The target was coenzyme PQQ synthesis protein D (PqqD) from Pseudomonadota.

Target sequence: MFSANARINKRQDQLTSEIDGKVILLEADSGKYFAFDDISTDIWNRLDTTPLLADLCNALAKDYDADLKTIQMDVYKLISMLASNNLIEISE

Starting nanobody, numbered sequentially along the chain: QLQLVESGGGLVQAGGSMRLSCAASGTLEIASMGWHRQAPGKQRELVAKIFYSTAKYDDSVKGRFTISRDNTKNTVYLQMNSLKVEDTAVYYCAADVLFVIPPTYWGQGTQVTVSS

Predicted complex (target, then binder):
């Protein structure tokens, strides 16, 4: 579980495209392709300007008009999947 | 591989209620499930979507429709209350799977008809 002060950093060795509002990403080390849905794409794109986990979750809760605790649980799951696939790095 | 099986649908009077369900079968981890609809002569449009546990609704259905998800059964439900004639459409279940290309799987659709 990540702390609320965690900073989420995209790895720089990736090639990205966006088709129909959905990210397709090539991870250079593995050569694997990753496809995101529209909500995962939104979260991914927000990391460029809102890398602090607490701020990211607050912004998403406001924009999706959703319960903050629900947003936090869902974001933690997505961030964990991104980290396990070497798409992001987490600094605390 | 992922297969989506819709159930529910049919004819209902305006002001009535109906519940749609969609079960996903397969081994893929599903990030989001939801419902789109297509009225005659119109483009398919999002009705409601649930990303893990966070719901998103089209403005036209907020307060009337509720989406919920049973992760143990990989099943999504759409409870439709206070139905209007304008809700008449074919409703399509959709599931988005992260890290799979193409990421979206569709059901065959079920007709919902709201009579005045």
């Amino acid at each position: 579980m990540f702390s609320a002060n965690a900073r989420i950093n995209k790895r720089q060795d990736q090639l990205t495209s966006e088709i129909d509002g959905k990210v397709i990403l090539l991870e250079a080390d593995s050569g694997k392709y990753f496809a995101f849905d529209d909500i995962s794409t939104d979260i991914w794109n927000r990391l460029d300007t809102t890398p602090l986990l607490a701020d990211l979750c607050n912004a998403l809760a406001k924009d999706y008009d959703a319960d903050l605790k629900t947003i936090q649980m869902d974001v933690y799951k997505l961030i964990s999947m991104l980290a396990s696939n070497n798409l992001i790095e987490i600094s605390e | 591989q992922l297969q989506l099986v819709e159930s529910g649908g049919g004819l209902v009077q305006a002001g009535g209620s109906m519940r749609l369900s969609c079960a996903a079968s397969g081994t893929l981890e599903i990030a989001s499930m939801g419902w789109h609809r297509q009225a005659p002569g119109k483009q398919r449009e999002l009705v409601a979507k649930i990303f893990y546990s966070t719901a998103k609704y089209d403005d036209s259905v907020k307060g009337r429709f509720t989406i919920s998800r049973d992760n143990t059964k990989n099943t999504v439900y759409l409870q439709m209350n206070s139905l209007k004639v304008e809700d008449t459409a074919v409703y399509y279940c959709a599931a988005d799977v992260l890290f799979v290309i193409p990421p979206t799987y569709w059901g065959q659709g079920t007709q919902v008809t709201v009579s005045s």

All structures and binding outcomes described here were computed predictions, not measurements.

The first mutant changed the nanobody's phenylalanine 99 to glutamate and performed about as well in silico as the starting design, which remained the reference. In CDR3, Phe99 had lain against target Phe34, Phe36, Met81, Leu82 and Asn85, its backbone hydrogen-bonded to that of Ala35. Glu99 kept Phe34 and hydrogen-bonded to Asn85, while binder Leu98 took over the backbone pairing, which may have offset the lost ring.

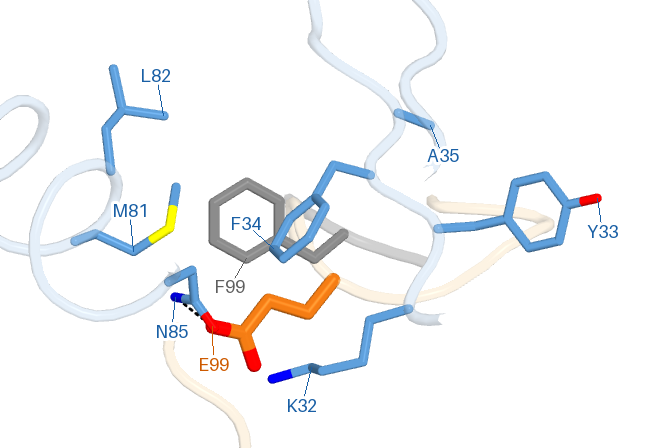
Phenylalanine 99 to glutamate, with the old side chain gray, the new one orange, and target residues, including Phe34 and Asn85, blue. In every panel, a dashed line is a polar contact in that particular model; the description keeps to bonds found in a majority of the models.

Changing tyrosine 52 to phenylalanine and proline 103 to serine gave a mutant that outperformed the reference in silico and replaced it. In CDR2, Phe52 met target Asp74 and Lys77 just as tyrosine had. Ser103 in CDR3 only grazed target Ala35, where proline had rested, and binder Glu29 lost its packing against target Met81. These contacts did not explain the gain.

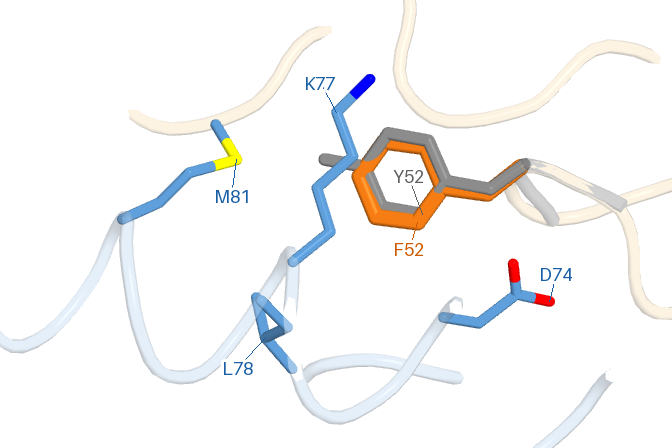
Tyrosine 52 to phenylalanine, beside target Asp74, Lys77, Leu78 and Met81.

Lysine 49 to tryptophan with phenylalanine 51 to tryptophan, both in CDR2, roughly matched the reference and was not kept. Lys49 had formed salt bridges with target Asp37 and Asp38, whereas Trp49 hardly reached Asp37. Trp51, however, hydrogen-bonded to target Asp37 and Ser40 and extended its packing to Ile43, Asp74, Val75 and Leu78. A loss and a gain may have cancelled.

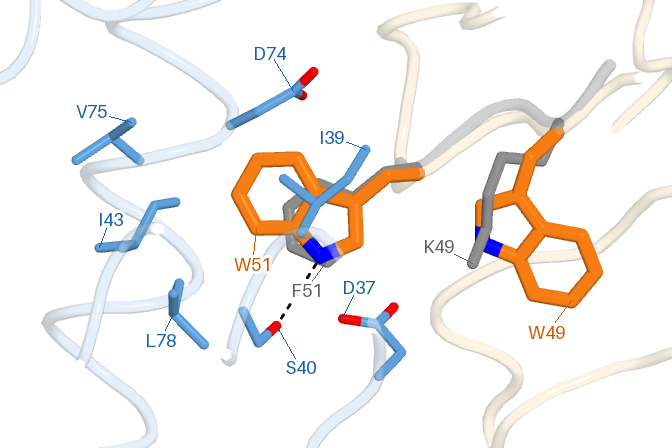
Lysine 49 and phenylalanine 51 to tryptophan, near target Asp37, Ile39, Ser40 and Leu78.

The mutant carrying phenylalanine 52 to arginine and isoleucine 101 to valine underperformed badly in silico. It could not be placed reliably on the target. Ile101 in CDR3 had only brushed the surface, so the likelier cause was Arg52, which put a positive charge where a ring had lain against target Lys77.

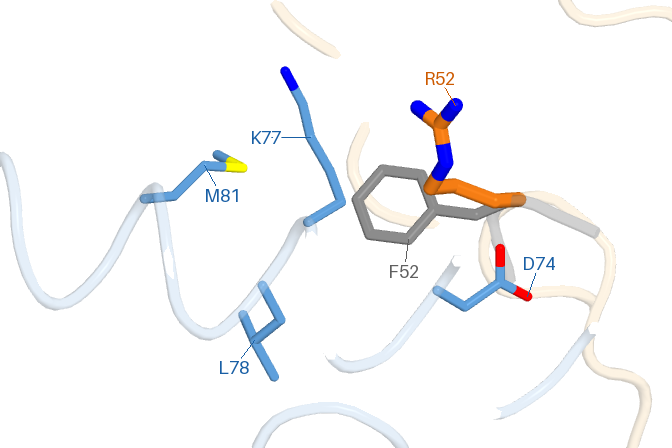
Phenylalanine 52 to arginine, with target Asp74, Lys77, Leu78 and Met81.

With alanine 31 to valine and serine 103 to asparagine, the nanobody outperformed the reference in silico, and both substitutions were carried forward. Ala31 in CDR1 had lacked a steady partner, but Val31 reached target Met81. Asn103 settled against target Ala35 and hydrogen-bonded to the backbone of Phe36, while binder Phe52 picked up target Leu78. Either the extra nonpolar packing or the hydrogen bond could have been responsible.

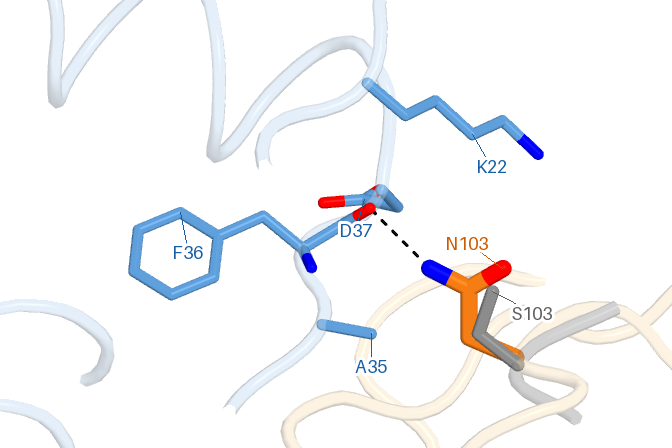
Serine 103 to asparagine, beside target Lys22, Ala35, Phe36 and Asp37.

Aspartate 96 to tyrosine together with phenylalanine 99 to leucine underperformed in silico. Asp96 in CDR3 had sat near target Asp37 and Asp38, and Tyr96 stayed against Asp37 without that apparent repulsion. Of the partners of Phe99, however, leucine retained only target Phe34, and binder Asn103 lost its hydrogen bond. Since glutamate had been tolerated at 99, the change at 96 may have mattered more.

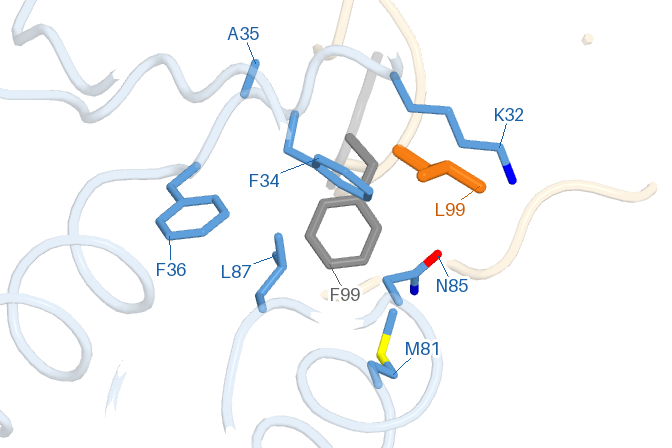
Phenylalanine 99 to leucine, among target Phe34, Phe36, Met81 and Asn85.

At the same positions, aspartate 96 to lysine and phenylalanine 99 to tryptophan underperformed by a wide margin in silico. Lys96 touched target Asp37 but formed no salt bridge, despite its complementary charge. Trp99 lay on target Lys32 and Phe34, away from the hydrophobic patch around Phe36 and Met81, and the hydrogen bond from binder Asn103 again disappeared. The bulkier pair may have disturbed the seating of CDR3.

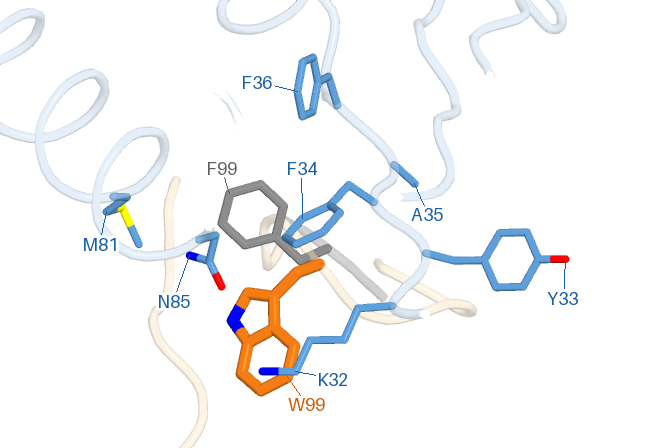
Phenylalanine 99 to tryptophan, with target Lys32, Phe34, Phe36 and Met81.

Next came aspartate 96 to asparagine and leucine 98 to isoleucine, which underperformed the reference in silico. Asn96 still contacted target Asp37. Ile98 kept target Phe36, lost Asp37 and Met81, and took the backbone bond to Ala35 from binder Phe99, which also left target Phe36 and Leu82. Isoleucine's branching near the backbone may have shifted the loop, although this was also another poorer mutant lacking Asp96.

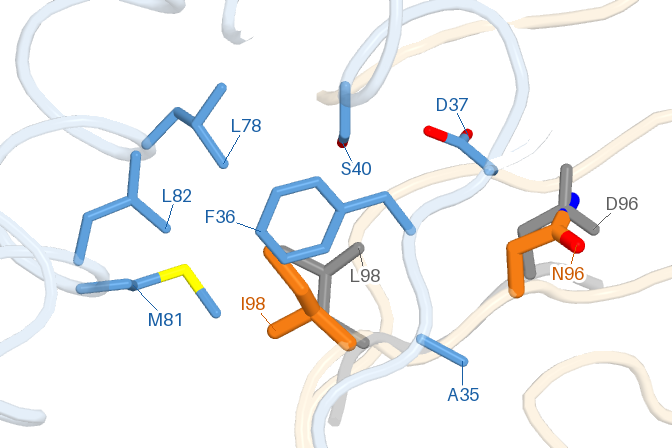
Leucine 98 to isoleucine and aspartate 96 to asparagine, near target Ala35, Phe36, Asp37 and Met81.

Phenylalanine 51 to methionine, paired with asparagine 103 to methionine, greatly underperformed in silico. Met51 held on to target Ile39, Ile43 and Leu78 but not Asp74, which also lost a hydrogen bond from binder Ser53. Met103 touched more of the target, including Lys22 and Asp37, yet gave up the bond to the Phe36 backbone. Flexible nonpolar chains were perhaps poor stand-ins for a rigid ring and an amide.

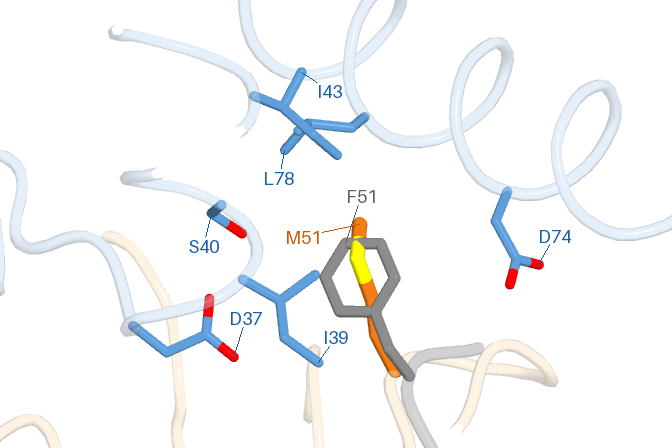
Phenylalanine 51 to methionine, among target Ile39, Ile43, Asp74 and Leu78.

Serine 53 to asparagine with phenylalanine 99 to valine came out level with the reference, which stood. Asn53 in CDR2 reproduced serine's hydrogen bonding to target Asp74. Val99 kept only target Phe34, while binder Ser32 and Lys49 gained polar bonds to target Asp37. Once more, the extensive packing of Phe99 appeared dispensable.

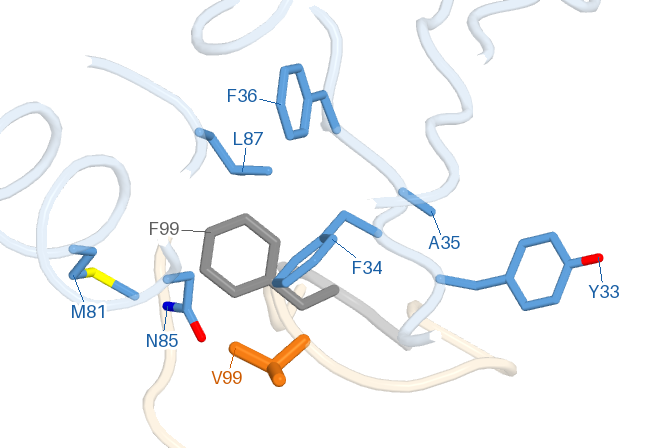
Phenylalanine 99 to valine, beside target Phe34, Phe36, Met81 and Asn85.

Changing valine 31 to proline and phenylalanine 52 to tyrosine made the nanobody underperform severely in silico. Pro31 had no steady contact, and Tyr52 kept target Asp74 and Lys77 but not Leu78 or Met81. Both positions had therefore let go of Met81, and uncovering this nonpolar face of the target helix was a plausible cause.

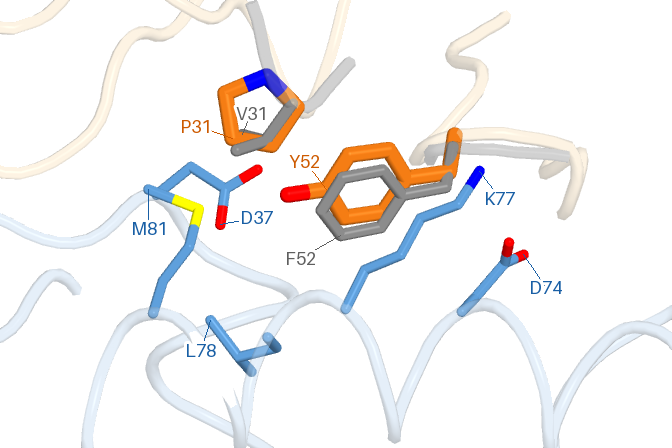
Valine 31 to proline and phenylalanine 52 to tyrosine, with target Asp74, Lys77, Leu78 and Met81.

Phenylalanine 52 to proline with isoleucine 101 to leucine also underperformed heavily in silico. Pro52 touched only target Asp74, and binder Val31 and Phe51 lost target Met81 and Ile43, respectively. Leu101 made fuller contact with target Ile24, Tyr33 and Ala35, but this apparently could not compensate for losing the ring and constraining the CDR2 backbone.

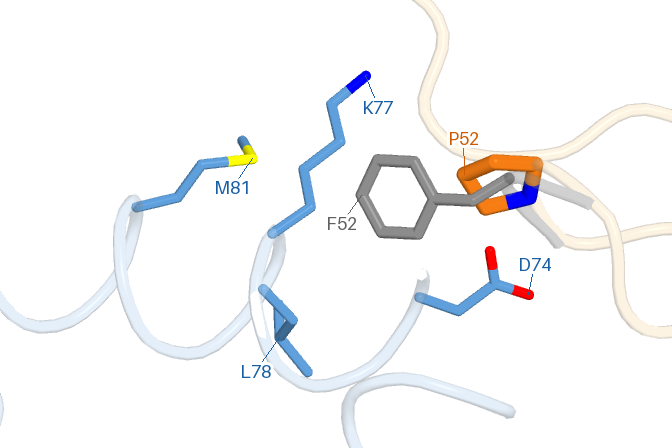
Phenylalanine 52 to proline, near target Asp74, Lys77, Leu78 and Met81.

A mutant combining phenylalanine 52 to tyrosine and asparagine 103 to aspartate underperformed in silico. Asp103 gained a salt bridge to target Lys22 at the expense of the contacts with Ala35 and the Phe36 backbone. Tyr52 retained target Leu78 this time, but neither it nor binder Val31 held Met81. The added hydroxyl may have suited that surface poorly, though it was never tested alone.

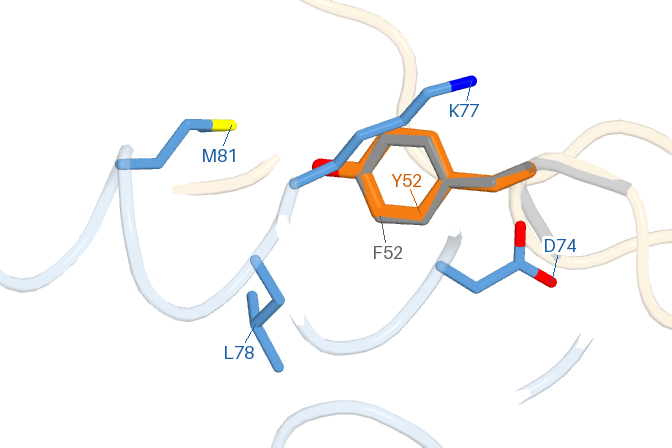
Phenylalanine 52 to tyrosine, alongside target Asp74, Lys77, Leu78 and Met81.

Threonine 54 to glutamine plus asparagine 103 to glutamate underperformed sharply in silico, yielding no trustworthy model of the complex. In the reference, Thr54 of CDR2 had rested on target Ile71 and held Asp74 through both backbone and side chain. Glutamine may have been too long for that arrangement, or Glu103 may have brought unwelcome charge toward target Asp37.

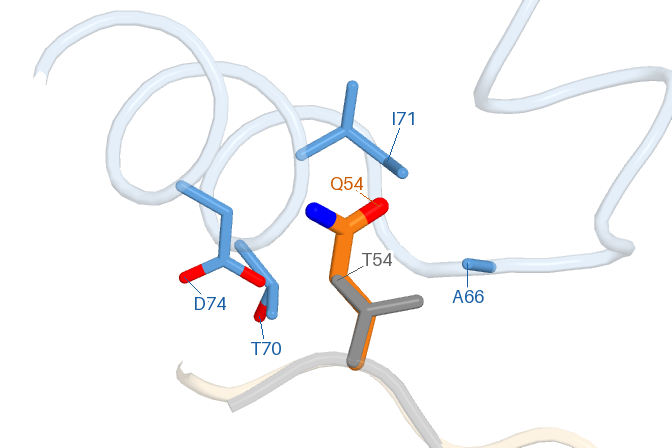
Threonine 54 to glutamine, laid onto the earlier design's pose, with target Ala66, Thr70, Ile71 and Asp74.

On its own, valine 100 to glycine outperformed the reference in silico and became the new one. Val100 in CDR3 had merely skimmed target Ala35, whereas Gly100 formed a backbone-to-backbone hydrogen bond with target Tyr33. Glycine's conformational freedom probably let the loop align with that target strand. Elsewhere, binder Ser32 and Lys49 gained bonds to target Asp37, and binder Lys56 formed a salt bridge with target Asp38.

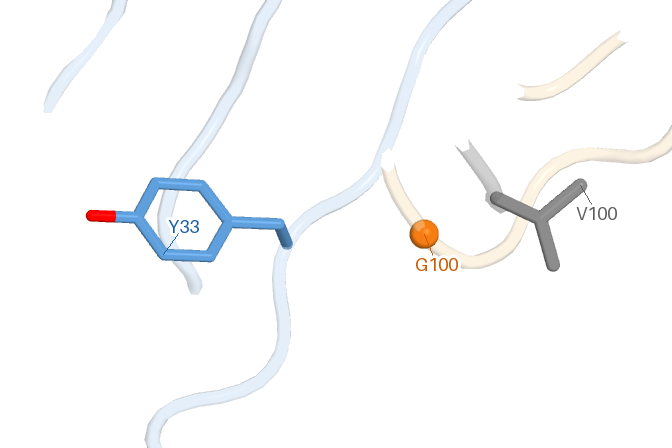
Valine 100 to glycine, beside target Tyr33.

With glutamate 29 to methionine and threonine 54 to lysine, the nanobody underperformed drastically in silico, and its position on the target was uncertain. Glu29 in CDR1 had scarcely touched target Met81, while Thr54 had lain against target Ala66 and hydrogen-bonded to Asp74. Suspicion thus fell mainly on position 54, where a long side chain had again replaced a compact hydroxyl-bearing one.

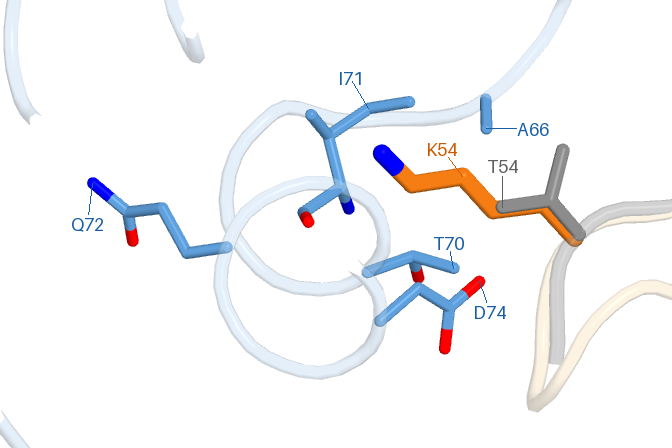
Threonine 54 to lysine, superimposed on the earlier design's pose, near target Ala66, Ile71 and Asp74.

Alanine 55 to proline with phenylalanine 99 to glutamate outperformed the reference in silico, and both were adopted. Pro55 lightly touched target Asp65, where alanine had made no steady contact, and binder Ser53 lost its side-chain bond to target Asp74. By now Phe99 had been contacting only target Lys32 and Phe34, and Glu99 did the same. The contacts explained little, though proline may have stiffened CDR2, or a polar side chain at 99 may have suited the nearby lysine.

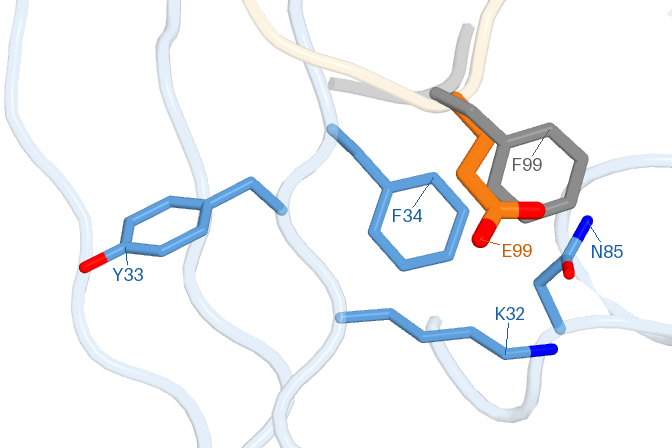
Phenylalanine 99 to glutamate, with target Lys32, Tyr33, Phe34 and Asn85.

Lysine 49 to histidine with phenylalanine 52 to aspartate strongly underperformed in silico and gave no dependable binding geometry. Lys49 had bridged target Asp37 and Asp38, which a shorter, mostly neutral histidine would struggle to do. Asp52 replaced the ring covering target Lys77, Leu78 and Met81 with a negative charge that would have sat beside Asp74. Since Lys49 had once been replaced without net cost, position 52 was the stronger suspect.

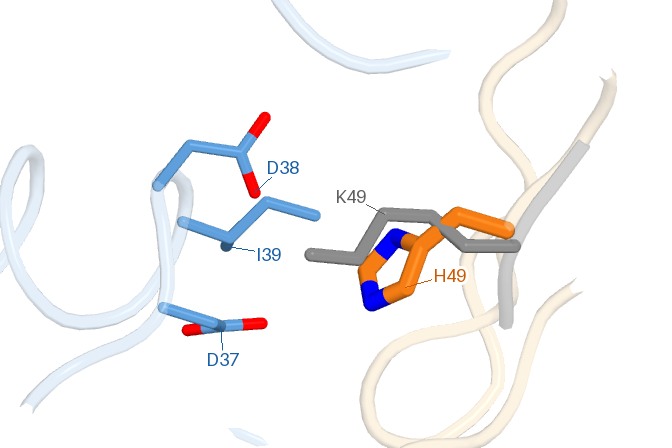
Lysine 49 to histidine, laid onto the earlier design's pose, with target Asp37, Asp38 and Ile39.

Glutamate 99 to glutamine made no appreciable difference in silico, so the reference was retained. Gln99 lay against target Lys32 and Phe34 just as glutamate had, suggesting that the negative charge contributed little.

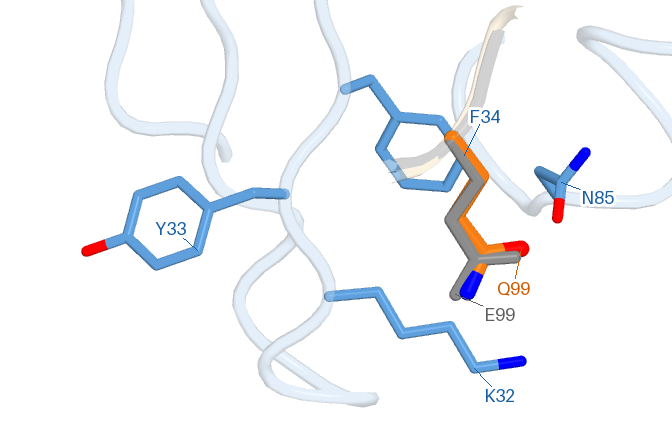
Glutamate 99 to glutamine, beside target Lys32, Tyr33, Phe34 and Asn85.

The best design overall carried Val31, Phe52, Pro55, Glu99, Gly100 and Asn103. It far outperformed the start in silico, and its interface was predicted with confidence.

Final nanobody: QLQLVESGGGLVQAGGSMRLSCAASGTLEIVSMGWHRQAPGKQRELVAKIFFSTPKYDDSVKGRFTISRDNTKNTVYLQMNSLKVEDTAVYYCAADVLEGIPNTYWGQGTQVTVSS

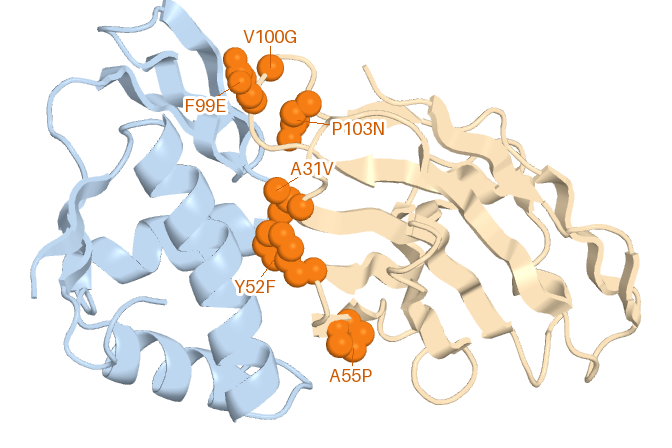
The final complex, with the target pale blue, the binder pale orange, and side chains differing from the start as orange spheres.

The predictions favored a binder that covered the target's helices with nonpolar side chains: an aromatic ring at 51 against target Ile39, Ile43 and Leu78, phenylalanine at 52 along Lys77, Leu78 and Met81, and binder Val31 and Leu98 around that same methionine. The target's acids were met by polar partners, with binder residues 53 and 54 hydrogen-bonding to Asp74, and binder Ser32, Lys49 and Lys56 engaging Asp37 and Asp38. Along the target strand, the models favored backbone pairing through binder Leu98 and Gly100 and a small neutral amide at 103, while position 99 accepted several kinds of side chain.

The predictions argued against charge or proline at 52, long side chains at 54, acids at 103, and replacing Asp96 merely because it sat near like charges. These cautions were inferred from paired substitutions, and only the gain from glycine at 100 was isolated.